Designing a minibinder against an Asp23/Gls24 family protein

The target is an Asp23/Gls24 family envelope stress response protein from Actinomycetes.

Target sequence: MSTPDAVAIERAVRAVPGVGAMHAGPHGTASSFTADGRIWGVRIAPDAIDIHVTSYPGLDLQALGKAVRAAVLAVAGDYAGKVRVHIEDLVEPDDLASDAGQPSPGRTS

Starting binder sequence: NEEEEEEEAAASLSYEEYRRRALERFERIARRMGGFSPEFVRRLGERIIERNGIWSKDPKPVTPVPIKVLAKLFARVLRKLKAQ

Every verdict on binding here comes from scoring the interface of a predicted structure, so neither structures nor outcomes are measured.

The first round makes the binder replacement L73I, which scores about level with the starting design. In the binder's fourth helix, L73 rests against target G58, L59 and L90, whereas isoleucine reaches only L90. Binder N52 also loses its hold on target L61. These losses cost little, and the starting design remains the incumbent.

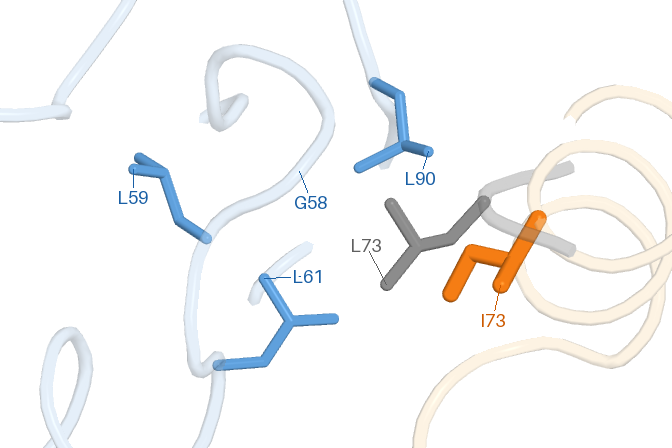
L73I beside target G58, L59, L61 and L90, with the old side chain in gray, the new one in orange and target residues in blue. These views use one predicted model apiece and draw its polar contacts as dashes; the description keeps to bonds found in a majority of the models.

V65I is predicted to be tolerated. This loop valine lies against target L61, and the longer isoleucine also reaches target I87, while binder R51 picks up target D60. The extra contact brings no clear benefit, so valine stays.

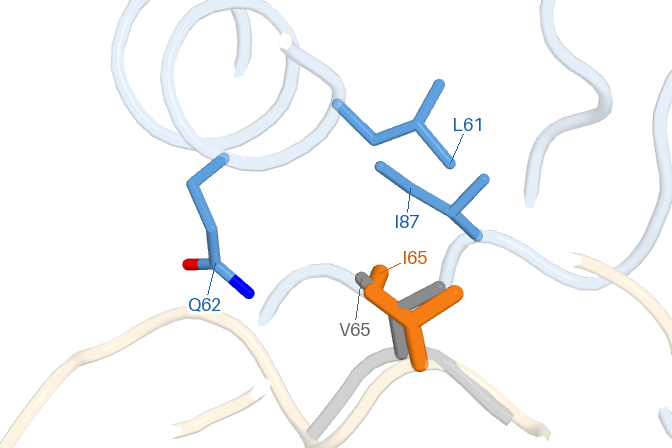
V65I with target L61, Q62 and I87.

Next comes V69L, which is inferior by the score. V69, in the binder's fourth helix, sits against target L90. With leucine, the binder cannot be placed reliably, so there are no new contacts to compare. One possible reading is that the spot suits a compact side chain better than a longer one.

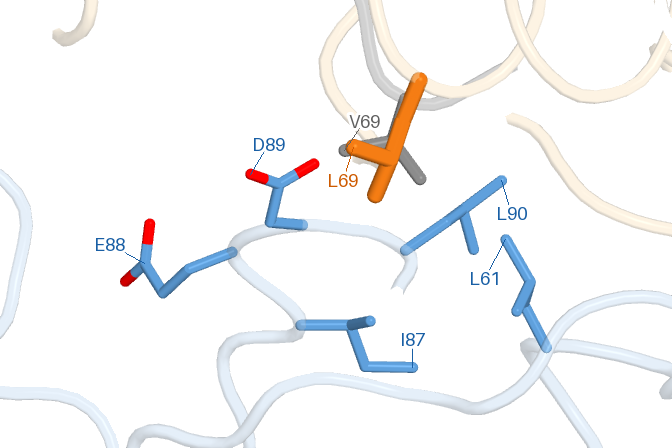
V69L among target L61, I87, E88, D89 and L90.

R76M leaves the score essentially unchanged. Farther along the same helix, arginine touches target P57 and forms a salt bridge with target E92. Methionine gives up the charge pair but lies against target P57, L90 and E92, apparently an even trade. The incumbent keeps R76.

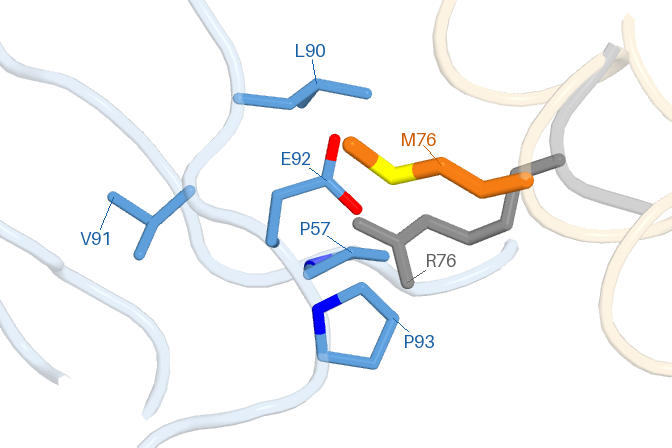
R76M near target P57, L90, E92 and P93.

P64I is predicted to be advantageous. The loop proline makes no consistent target contact, but isoleucine leans on target H86 and forms backbone hydrogen bonds with V85 and I87 in the same target strand. Binder V62 also gains a backbone bond to target V85 and contact with target R69. Proline lacks an amide hydrogen and restricts the backbone, so removing it probably lets the loop pair with the strand's edge. This design becomes the incumbent.

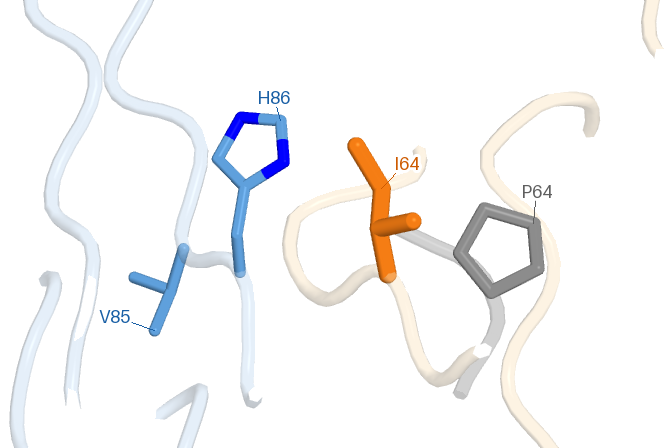
P64I alongside target V85 and H86.

With R51T, the prediction is neutral. Arginine in the binder's third helix lies against target D60, while the shorter threonine only grazes target D60 and Q62. Binder R76 also loses a contact with target P93 that arrived with P64I. Neither contact seems to matter much, and R51 is retained.

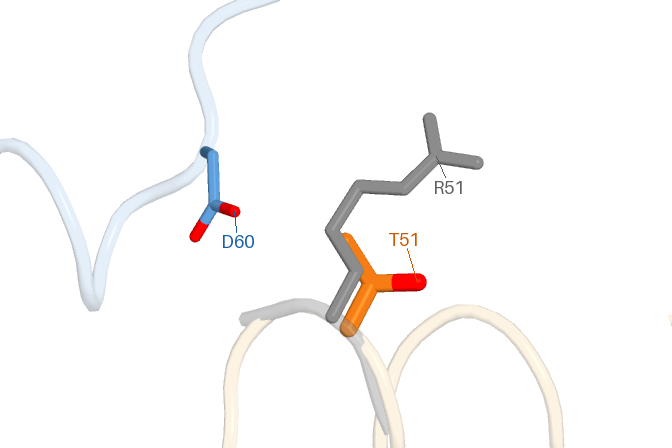
R51T next to target D60.

N52W is predicted to be damaging. Also in the third helix, asparagine nestles against target L61 and hydrogen bonds to its backbone. Tryptophan merely brushes target D60, L61 and Q62, the binder shifts, and its R76 leaves target P93. The large ring probably cannot fit where that hydrogen bond forms.

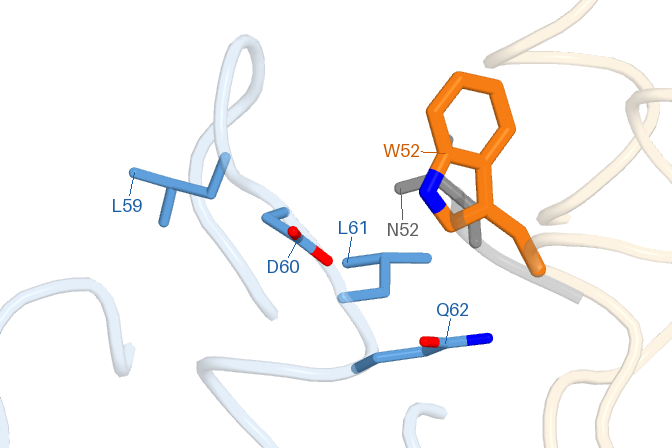
N52W with target L59, D60, L61 and Q62.

The following round, E50H, makes no appreciable difference to the score. Neither glutamate nor histidine at this third-helix position engages the target consistently, which fits the outcome. The incumbent stands.

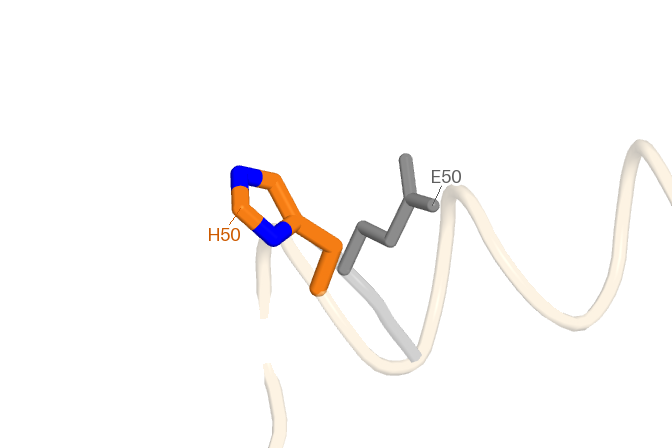
E50H, with no target residue close enough to draw.

By the score, N52L is inferior to the incumbent. Leucine only skims target L59 through Q62, and the contact between binder R76 and target P93 disappears. Although close to asparagine in size, leucine has no polar group to offer the backbone of target L61. This suggests that the position needs hydrogen bonding as well as a suitable size.

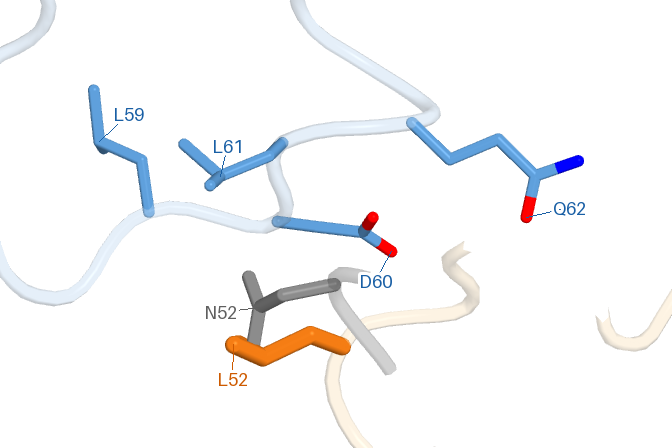
N52L beside target L59, D60, L61 and Q62.

The paired replacement V62Y/V69G is predicted to be severely damaging. In the incumbent, loop residue V62 contacts target R69 and pairs with the backbone of target V85, while binder V69 covers target E88 and L90. The variant has no trustworthy placement on the target. Tyrosine may crowd the strand, and glycine would remove packing and could loosen the helix, but this round cannot separate their effects.

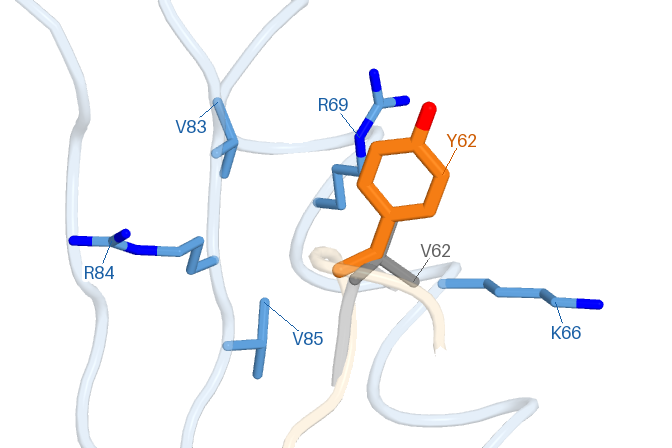
V62Y, one of the pair, with target K66, R69, V83, R84 and V85.

E50V scores on a par with the incumbent and is not kept. Like glutamate and histidine, valine finds no lasting partner on the target. Binder V62 loses target R69 and binder R76 loses target P93, without evident cost.

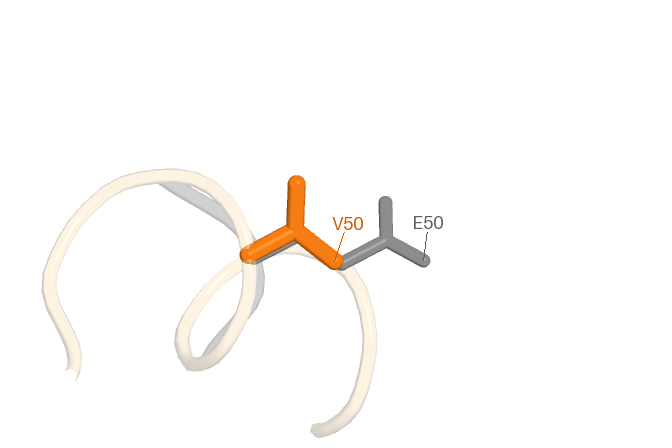
E50V, with no target residue near enough to show.

K68E is predicted to be tolerated. The fourth-helix lysine has only a glancing contact with target E88, and glutamate has no stable contact. The binder shifts and its R76 parts from target P93, yet the level result suggests that the charge at binder position 68 contributes little. Lysine stays.

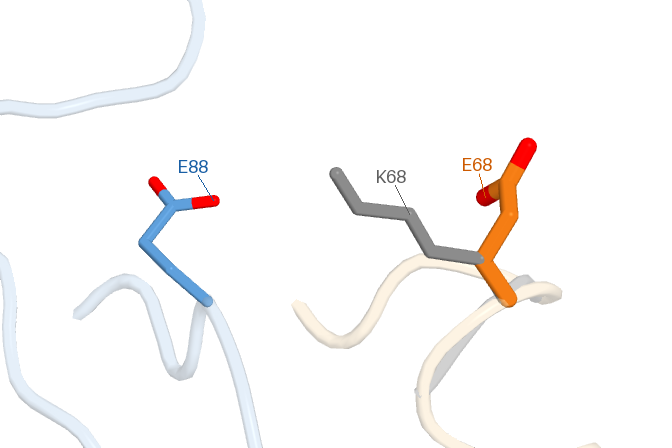
K68E near target E88.

For P66L, the score is inferior. This loop proline lightly touches target I87 and E88, while leucine grazes only E88, and binder R76 again loses target P93. Such faint changes do not explain the result. The proline may help shape the loop as it leads into the fourth helix.

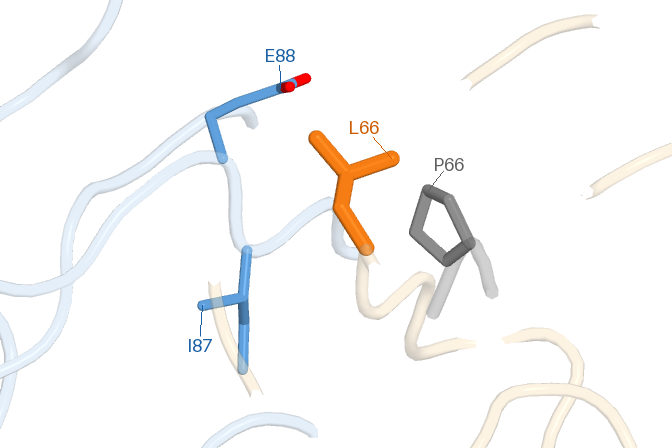
P66L beside target I87 and E88.

N52H is superior by the score and is carried forward. Histidine preserves the packing and backbone hydrogen bond with target L61 and adds contact with target D60, although binder R76 lets go of target P93. A compact polar ring plausibly supplies the hydrogen bonding that leucine lacks without the bulk of tryptophan.

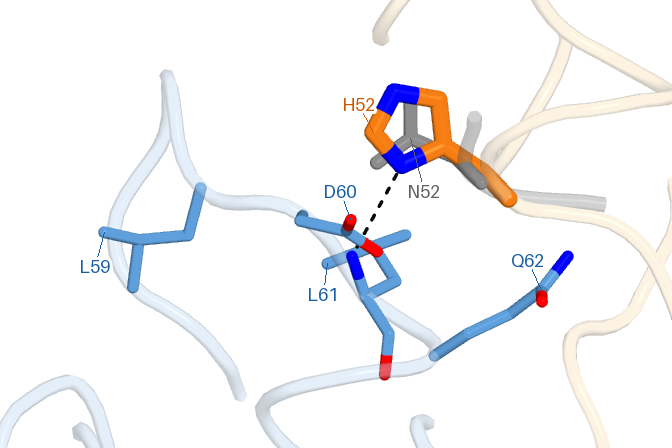
N52H among target L59, D60, L61 and Q62.

I64F is predicted to be damaging. Phenylalanine keeps the loop's backbone bonds to target V85 and I87 and its contact with target H86, and it also reaches target R84. Elsewhere, binder E8 gains a hydrogen bond to target H27. The contacts therefore do not account for the decline. Perhaps the beta-branched isoleucine, which stays, suits this extended stretch better.

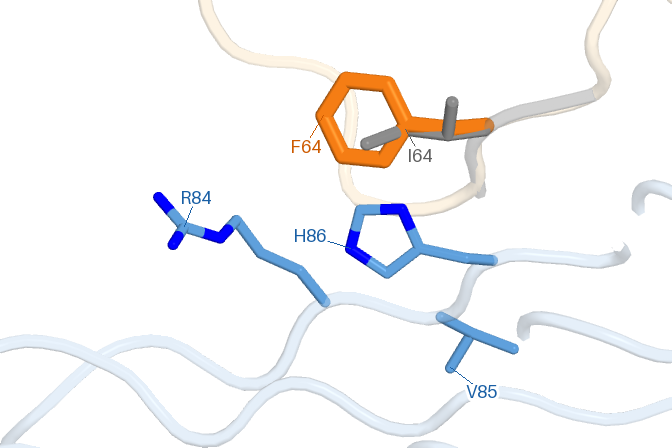
I64F against target R84, V85 and H86.

T63V comes out superior by the score and joins the incumbent. At this point the loop threonine contacts only target G65. Valine fits against Q62, G65 and K66 of that target helix, and its backbone hydrogen bonds to Q62. Binder V69 also gains target I87. Swapping a hydroxyl for a methyl keeps the branched shape and probably suits a partly buried spot on the helix.

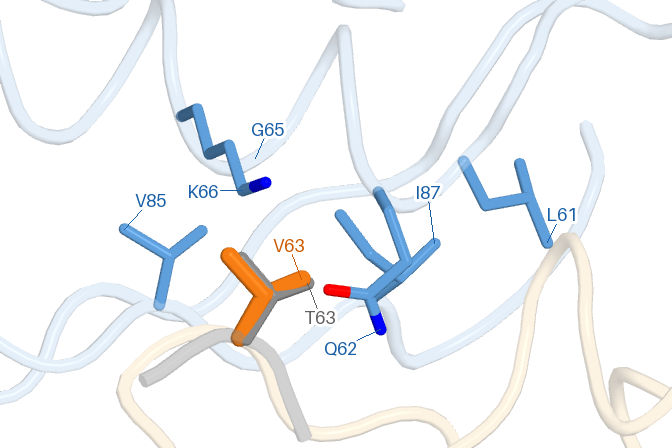
T63V with target L61, Q62, G65, K66, V85 and I87.

Together, W55K/K60E are predicted to be advantageous, and both loop replacements are adopted. Binder W55 has no regular target contact, and lysine there just reaches target Q62. Binder K60 only brushes the like-charged target K82, whereas glutamate forms a salt bridge with it. That charge pairing is a plausible contributor, but neither replacement is tested alone, so the gain belongs to the pair.

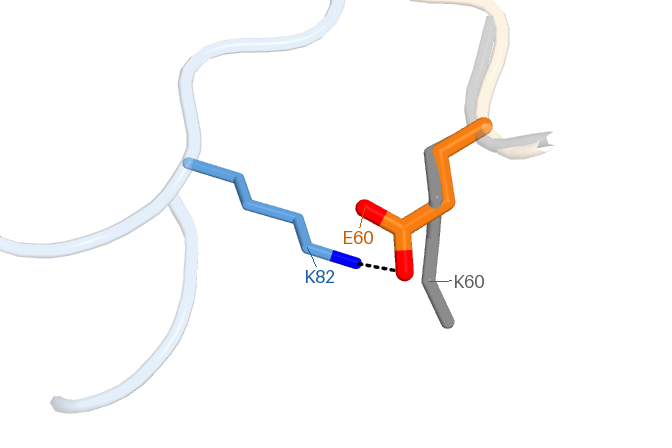
K60E, one of the pair, beside target K82.

E8V/A22T is neutral by the score and is not adopted. The positions lie in the binder's first and second helices, and neither holds a steady contact with the target before or after replacement.

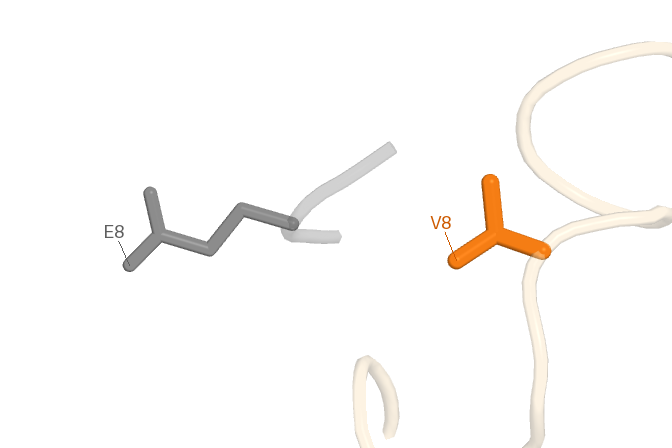
E8V, with the old binder laid onto the new pose and no target residue close enough to draw.

The best design overall carries N52H/W55K/K60E/T63V/P64I. It is far superior to the start by the score, and its interface is predicted with confidence.

Final binder sequence: NEEEEEEEAAASLSYEEYRRRALERFERIARRMGGFSPEFVRRLGERIIERHGIKSKDPEPVVIVPIKVLAKLFARVLRKLKAQ

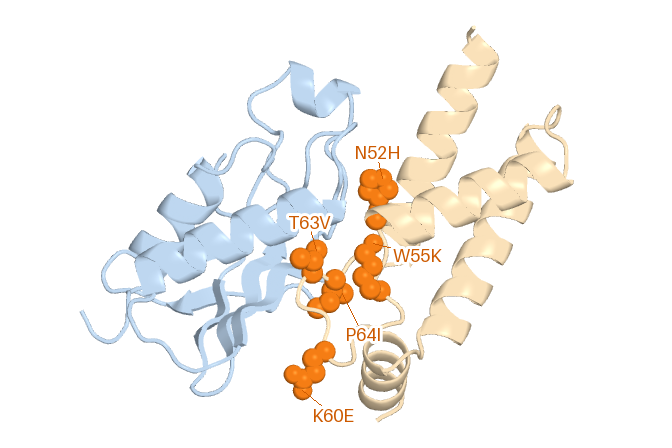
The whole final complex, with the target in pale blue, the binder in pale orange and side chains that differ from the start as orange spheres.

For this target, the predictions favor a binder loop that pairs backbone to backbone with the strand at target V85 and I87. Beta-branched hydrophobic residues suit binder positions 62 to 65: V62 and I64 make the pairing, V63 meets the neighboring target helix, and V65 covers target L61 and I87. Binder position 52 does best with a modestly sized polar side chain that can bond to the backbone of target L61, with histidine ahead of asparagine. Binder E60, opposite target K82, is favored in combination with binder K55.

In the binder's fourth helix, the predictions favor valine at 69 against target E88 and L90. Binder K72 forms a salt bridge with target D89, though its importance is untested. Binder L73 and R76 contact target L90 and P57 respectively, and each accepts the one alternative tried, while binder positions 50, 51 and 68 also appear forgiving. The binder replacements that the predictions advise against are tryptophan or leucine at 52, phenylalanine or a return to proline at 64, leucine at 66 or 69, and above all tyrosine at 62 combined with glycine at 69.